The target is a DUF115 domain-containing protein from an archaeon, and the binder is a minibinder of 77 residues.

Target sequence: MSWNVPKIWNKETTCYVIGGGPSIKDTDLSVLKHQHVIAVNNAYQLTPWADFMFFMDREWIHYHAEQLRKFHGVIVTILVEYHKYSKGLRGIKQLKRGPRDGFSIDNRKVNHGGNSGFCAINLANLLGAGRIILVGFDMRVVNGQHNYHSGHTREIADDIYENEYVKPFSTLIKPAEEKGIEILNATPNSALKCFEFIEIGDTL
Starting binder sequence: MSSDDEDDEEEEEELIEQAKRLIKSLRSFLKDGEVEKFISQLELYIALYNSGDYIDPDALKSLLEQSKEFLDYLEKR

The two are predicted to dock like this:
């Protein structure tokens, strides 16, 4: 049975959603130690105090399951077959996969945007946050590289990447305005431009 | 083993009752952001308990210990 996300936050709550973009290696994440945090994918390794972490990829959980035994926050996913890959890790909370766009209106479901960062923003809404601050959402290829590897990229691949992975976030703008939820991007040099930019220090 | 399961459930209930008492005490110190973080974390575990979801007992015990230490700090200043 899918997890029913409890509303443990309120409209005065700020939630920081930490992506795994390369900028986080140069960000002092320790300033968030006493804040409400959802870590996306590898970001949990830099934010062990996070209240939640989110993953959706079966290969990812297969490689991280042993280390996640030490993570004290709540682990959340939309991966239906997660226990085939989680190496017996207990306590993973499964949500239903919702539509692609916007916010879910069902506390057992997140809209997915095709990526874990979008899912995590959906989760922050279900938990009740009134302000959502994005960190580590670089969402770009740097110097012809992708996924932080020395390598190559193609211009068509860049266009497809931006259109498929960045574009869904704009579908959150109107629903957030209607709900009175503020979404701000605290990621330096981010290609995710549909939310207002802010310095992380100004959010504390 | 049914007996072991009943002991775990009884211990879990006792830990949740501790969480409820800590929330009441912490609320006397309202308007502190760190107080609010502890309260919301304790409320998360109460919600998990009420819905019958799995709770990692070591994580809950660690949270209860930290919350008690924080409350003691608040009371002494």
């Amino acid at each position: 049975m899918s997890w029913n996300v409890p509303k443990i936050w309120n409209k005065e709550t700020t939630c920081y959603v930490i992506g795994g973009g390369p900028s986080i290696k140069d960000t002092d994440l320790s300033v968030l130690k006493h804040q409400h945090v959802i870590a996306v994918n590898n970001a949990y390794q830099l934010t062990p105090w996070a209240d939640f972490m989110f993953f959706m990829d079966r290969e990812w959980i297969h490689y991280h399951a042993e280390q996640l035994r030490k993570f004290h926050g709540v682990i959340v996913t939309i991966l239906v077959e997660y226990h085939k890959y989680s190496k017996g890790l207990r306590g993973i909370k499964q949500l239903k996969r919702g539509p692609r766009d916007g916010f879910s209106i069902d506390n057992r479901k997140v809209n997915h945007g095709g990526n874990s960062g979008f899912c995590a923003i959906n989760l922050a809404n279900l938990l009740g946050a009134g302000r959502i601050i994005l960190v580590g959402f670089d969402m770009r290829v740097v110097n012809g590289q992708h996924n932080y590897h020395s390598g190559h990229t193609r211009e068509i691949a860049d266009d497809i990447y931006e259109n498929e992975y960045v574009k869904p976030f704009s579908t959150l703008i109107k629903p957030a305005e209607e709900k009175g939820i503020e979404i701000l991007n605290a990621t330096p040099n981010s290609a995710l431009k549909c939310f207002e930019f802010i310095e992380i220090g100004d959010t504390l | 083993m049914s007996s072991d399961d009943e002991d775990d459930e009884e211990e879990e209930e006792e830990l949740i009752e501790q969480a409820k008492r800590l929330i009441k005490s912490l609320r006397s110190f309202l308007k502190d952001g760190e107080v609010e973080k502890f309260i919301s974390q304790l409320e998360l575990y109460i919600a998990l308990y009420n819905s019958g979801d799995y709770i990692d007992p070591d994580a809950l015990k660690s949270l209860l210990e930290q919350s008690k230490e924080f409350l003691d700090y608040l009371e002494k200043r």

Every structure and every binding outcome below was computed; none was measured in a laboratory.

The first candidate carries K37D and E43F in the binder's helix 2 and D53F in the loop after it. How does it compare with the starting design, which is the best design so far?

Prediction: it is expected to hurt binding badly, and the starting design stays in place. Lys37 forms a salt bridge with the target's Asp51, packs on His34 and Gln35, and hydrogen-bonds through its side chain to the backbone of Gln35. Glu43 and Asp53 make only slight contacts. With the mutations, the model no longer settles on a placement for the binder. A likely contributor is charge: Asp37 would put a negative group near the negative Asp51.

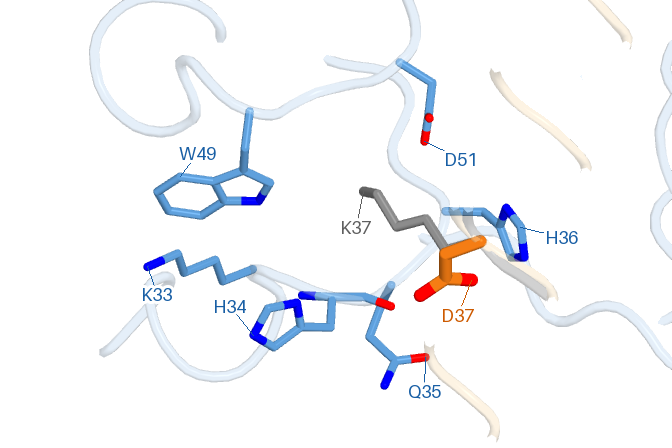
K37D, laid onto the earlier design's pose, near target residues His34, Gln35 and Asp51, with the old side chain in gray, the new one in orange and the target in blue. The close-ups each come from a single predicted structure, whose polar contacts are dashed; the text goes by what most predictions agree on, which may be fewer bonds.

The next candidate combines K37G, E43L and L44M, all in helix 2. What happens to predicted binding?

Prediction: affinity decreases sharply, and the best design so far is unchanged. Glycine has no side chain with which to replace Lys37's salt bridge and packing. Leu44, which rests on the target's Ile8 and Phe52, becomes the more flexible methionine. No dependable pose emerges, perhaps mainly because the charge at 37 is gone, though the three mutations cannot be separated.

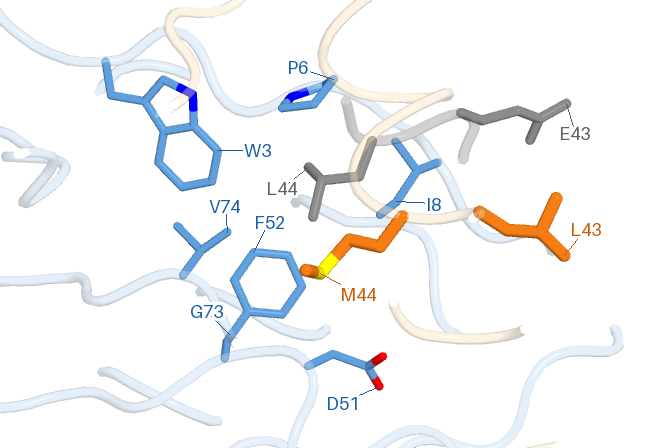
L44M and E43L near target residues Ile8 and Phe52.

Now take M1L at the binder's start, E34Q and L44V in helix 2, and Y54V in the loop. Does this candidate gain or lose?

Prediction: it comes out far behind, so none of its mutations is kept. Yet much of the interface survives in the model. Gln34 still hydrogen-bonds to and packs on the target's His34, and Val44 still covers Ile8 and Phe52. Val54 keeps its backbone hydrogen bond to Lys93 but loses Tyr54's packing on Arg90 and Gly91, plausibly because valine is smaller. That loss alone hardly accounts for so large a drop.

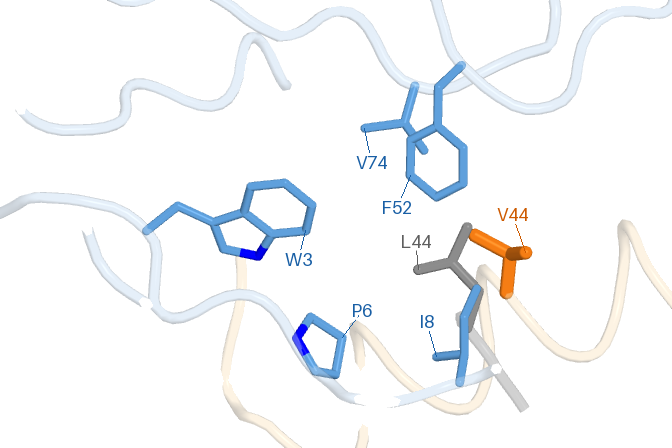
L44V near target residues Ile8 and Phe52.

S28K in helix 1 joins F38L and S40A in helix 2 and Y54L in the loop. Where does this candidate land?

Prediction: it is predicted to bind much more weakly, and the best design so far remains the start. Ser28 and Phe38 have no steady contact with the target to lose, and Ser40 only grazes it. Tyr54 is the busy position, packing on the target's Arg90 and Gly91. Leucine is greasy but lacks an aromatic ring, which may matter beside Arg90. The binder's placement is too uncertain to say more.

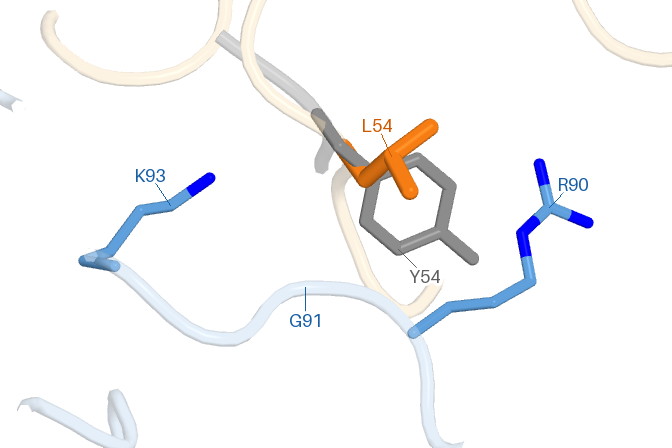
Y54L near target residues Arg90, Gly91 and Lys93.

What if E34L and L44Y change helix 2 while D53E lengthens an acidic side chain in the loop?

Prediction: the modelled interface deteriorates severely, and the candidate is dropped. Glu34 hydrogen-bonds to the target's His34 and packs against it; leucine could still pack but cannot form a side-chain hydrogen bond. Tyr44 is also bulkier than the leucine that fits over Ile8 and Phe52. Either change could contribute, but with no reliable pose the blame cannot be divided.

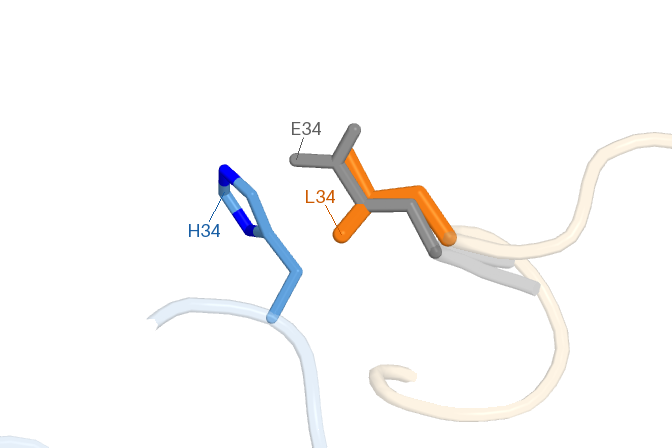
E34L, laid onto the earlier design's pose, near target residue His34.

K37D returns, this time with Q41H and E43V in helix 2 and Y54E in the loop. Does the new company change its fortunes?

Prediction: no, this candidate too falls far behind, and the best design so far stands. Lys37's salt bridge with the target's Asp51 is again replaced by a like charge, the most plausible single reason for the loss. Gln41, which hydrogen-bonds to the same Asp51, and Tyr54, which packs on Arg90 and Gly91, change as well. The model again finds no trustworthy placement.

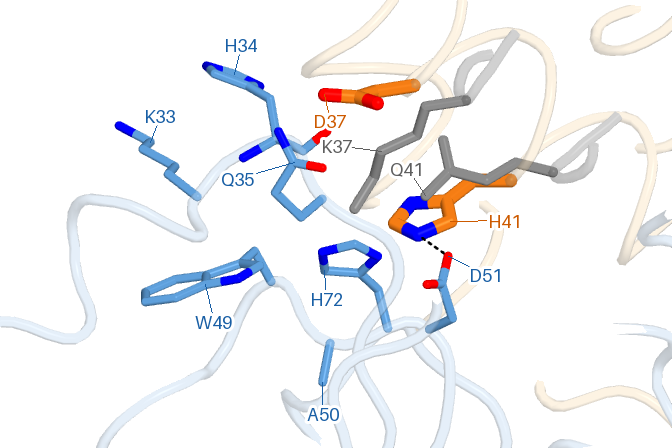
K37D and Q41H near target residues His34, Gln35 and Asp51.

Consider E34Q, Q41H and E43G in helix 2 with A59S in helix 3. Is the sum favorable?

Prediction: it is expected to hurt considerably, so the starting design is retained. The contacts are mixed. Gln34 only grazes the target's His34, and Gly43 loses a slight touch on Ile8. On the other side, His41 keeps the hydrogen bond to Asp51 and adds packing, while Ser59 adds a hydrogen bond to His72, where Ala59 only packed. These local gains and losses do not explain the size of the drop.

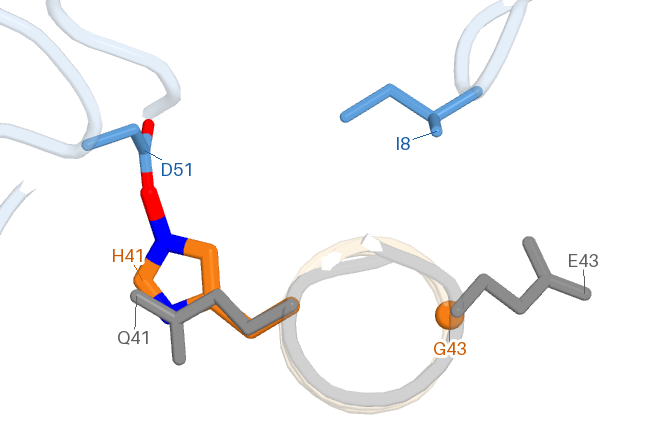
Q41H and E43G near target residues Ile8 and Asp51.

Another candidate has E34Q and K37P in helix 2 and Y54W in the loop. How does it fare?

Prediction: affinity decreases strongly, and nothing is carried forward. Trp54 keeps Tyr54's contacts with the target's Arg90, Gly91 and Lys93, and new hydrogen bonds appear from Gln41 to the backbone of Trp49 and from Asp53 to Trp3. But Gln34 loses its hold on His34, and Pro37 packs only on Lys33. Proline has no charge to offer Asp51, which probably contributes to the loss.

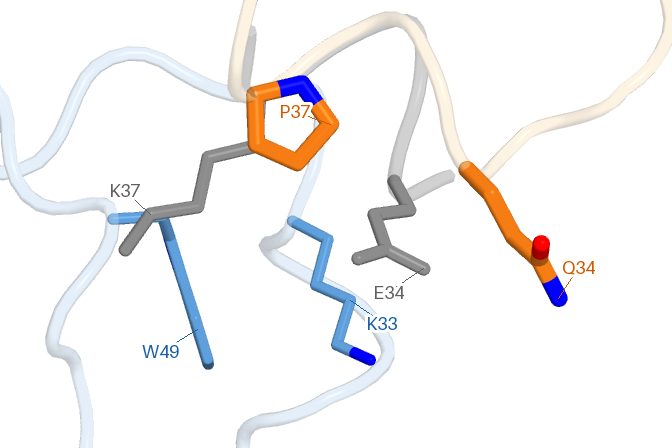
K37P and E34Q near target residues Lys33 and Trp49, with the old binder laid onto the new pose.

Next come G33S, E43K and L48F, all in helix 2. Better or worse than the start?

Prediction: this candidate comes out ahead and becomes the best design so far, carrying all three mutations forward. Leu48 packs on the target's Trp3; Phe48 reaches Trp3, Val74 and Lys93. Lys43 now packs on Ile8, which Glu43 only grazed, and the unchanged Leu44 adds Pro6 to its contacts. Ser33 touches nothing steadily. The larger, aromatic side chain at 48 may help, but the gain belongs to the set.

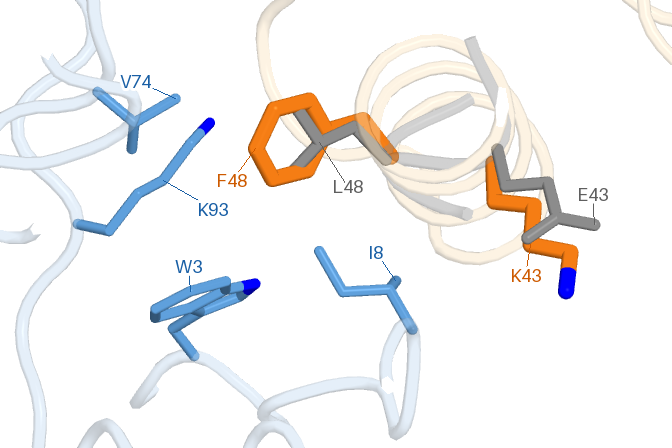
L48F and E43K near target residues Trp3, Ile8, Val74 and Lys93.

Building on that design, K37L, S40F, L44I and A47Y make helix 2 greasier and bulkier. Does that suit the target?

Prediction: it is predicted to bind far more weakly, and the best design so far is kept. Leu37 cannot form the salt bridge to the target's Asp51. Ser40, Leu44 and Ala47 had been packing along Pro6 and Ile8, with Leu44 also on Phe52. Large rings at 40 and 47 may crowd that surface, though the missing pose leaves this an inference.

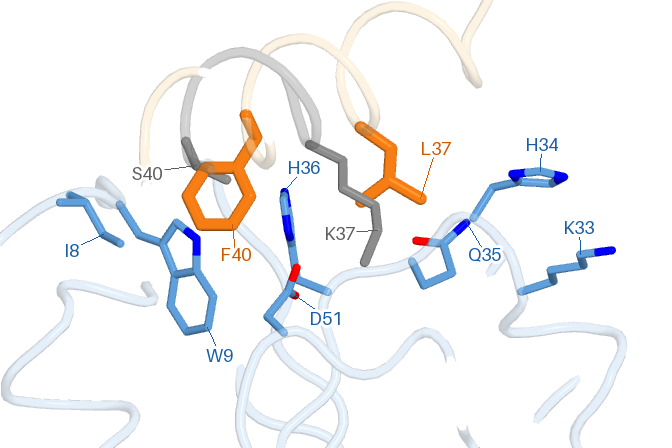
K37L and S40F near target residues Ile8, His34, Gln35 and Asp51.

Y54M and D56V alter the loop, while A59N and S62F alter helix 3. What do they do together?

Prediction: the modelled interface improves, and all four mutations join the best design so far. Met54 keeps Tyr54's packing on the target's Arg90 and Gly91 and the backbone hydrogen bond to Lys93. Three positions without steady contacts gain them: Val56 packs on Arg90, Asn59 hydrogen-bonds to and packs on His72, and Phe62 packs on His72. Gln41 trades its hydrogen bond to Asp51 for packing. The wider contact surface probably helps, but no single mutation can claim the gain.

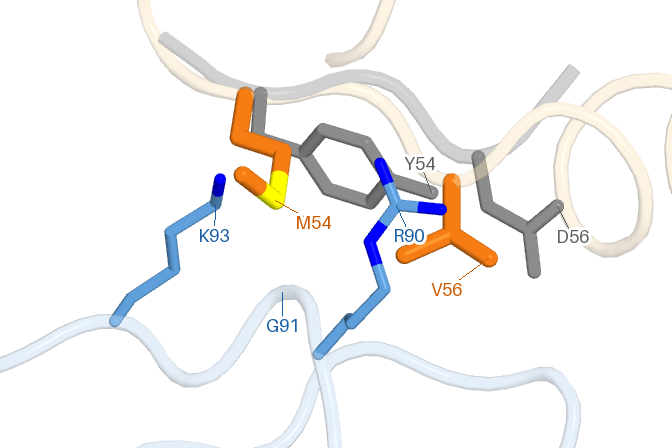
Y54M and D56V near target residues Arg90, Gly91 and Lys93.

With those in place, E36M and F48L change helix 2, and F62Y and F70Y change helix 3. Is there a shift?

Prediction: essentially none; the candidate is level, and the best design so far is not replaced. Leu48 gives up the target's Val74 but keeps Trp3 and Lys93. Tyr62 still packs on His72, Tyr70 still packs on His34, and Met36 grazes His36 just as Glu36 did. Tyrosine keeps the aromatic ring of phenylalanine, which fits the steady contacts.

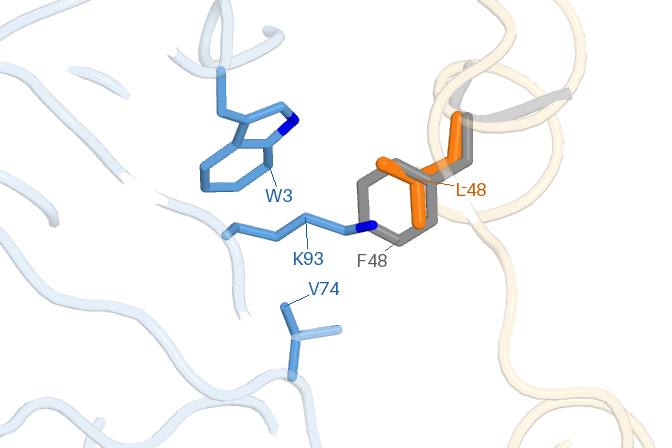
F48L near target residues Trp3, Val74 and Lys93.

D8E in helix 1 comes with E36D and S40A in helix 2. Do these small changes register?

Prediction: binding is expected to stay about the same, so the best design so far holds. D8E and E36D preserve negative charge, and neither position gains a firm contact. Ala40 packs on the target's Ile8, whereas Ser40 only brushed Ile8, Trp9 and His36. The nonpolar methyl group suits Ile8, but no overall benefit follows.

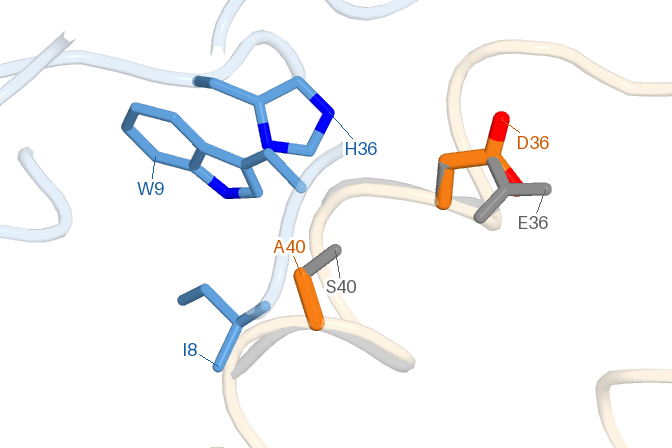
S40A and E36D near target residues Ile8, Trp9 and His36.

How does a candidate with S25A in helix 1 and E34H and E36D in helix 2 compare?

Prediction: it neither gains nor loses noticeably, and the best design so far is unchanged. His34 of the binder still packs on His34 of the target, as Glu34 did. Asp36 now packs on the target's His36, and position 25 touches nothing steadily. An aromatic ring can evidently stand in for Glu34's packing in the model.

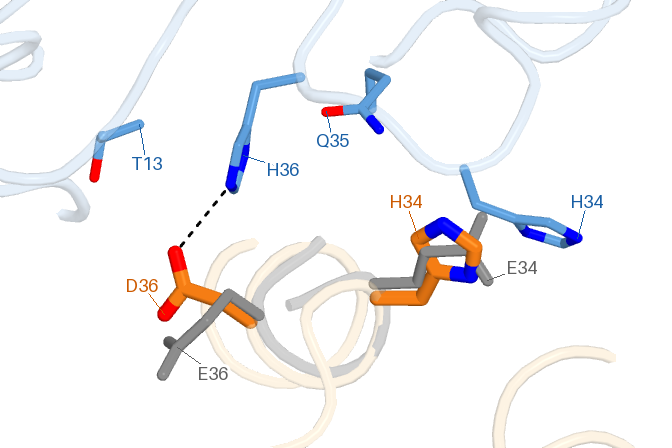
E34H and E36D near target residues His34, Gln35 and His36.

Finally, A47S in helix 2, V56E in the loop, and F62G and F70T in helix 3 are combined. What is the balance?

Prediction: predicted affinity is about the same, and the candidate is not adopted. Glu56 forms a salt bridge with the target's Arg90, as opposite charges allow, where Val56 had packed. Ser47 still packs on Pro6, and Gln41 regains its hydrogen bond to Asp51. Against that, Gly62 and Thr70 lose the packing on His72 and His34. Gains and losses may roughly cancel.

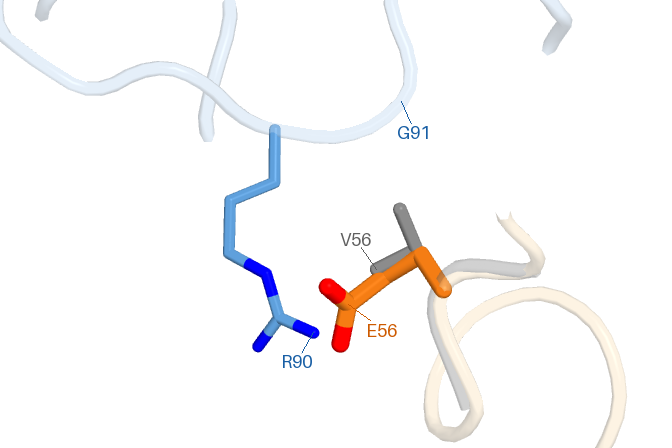
V56E near target residues Arg90 and Gly91.

The best design overall is therefore the one carrying G33S, E43K, L48F, Y54M, D56V, A59N and S62F. It is predicted to bind far more tightly than the start, with a confidently modelled interface.

Final binder sequence: MSSDDEDDEEEEEELIEQAKRLIKSLRSFLKDSEVEKFISQLKLYIAFYNSGDMIVPDNLKFLLEQSKEFLDYLEKR

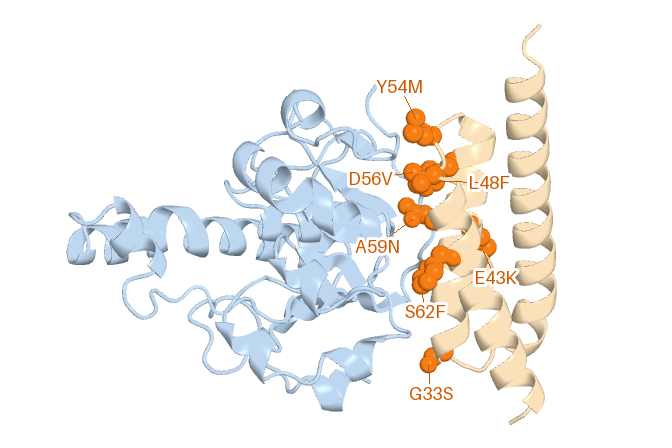
The whole final complex, with the target in pale blue, the binder in pale orange and the side chains that differ from the start as orange spheres.

What does this target want from a binder? The predictions favor a helix 2 that carries most of the interface. Position 37 should stay lysine, a positive side chain facing Asp51: every candidate that replaced it fell far behind, though always with other mutations. Leucine at 44 is the safest choice over Pro6, Ile8 and Phe52, with the same caveat. Position 47 seems to want a small side chain on Pro6; serine is tolerated, while tyrosine appeared only in a failed set.

At 48, a nonpolar side chain against Trp3 is favored, and phenylalanine and leucine may be nearly interchangeable. Lysine at 43 belongs to a winning set, but its own share is unknown. Position 34 accepts glutamate or histidine beside the target's His34; glutamine and leucine appeared only in losing sets.

Around Arg90, methionine at 54 and either valine or glutamate at 56 are compatible with good predictions. Asparagine at 59 offers polar contact with His72. Aromatic residues at 62 and 70 add packing, but seem dispensable when other contacts compensate. Above all, the predictions advise against removing the positive charge at 37, and they warn that keeping individual contacts does not guarantee a good overall result.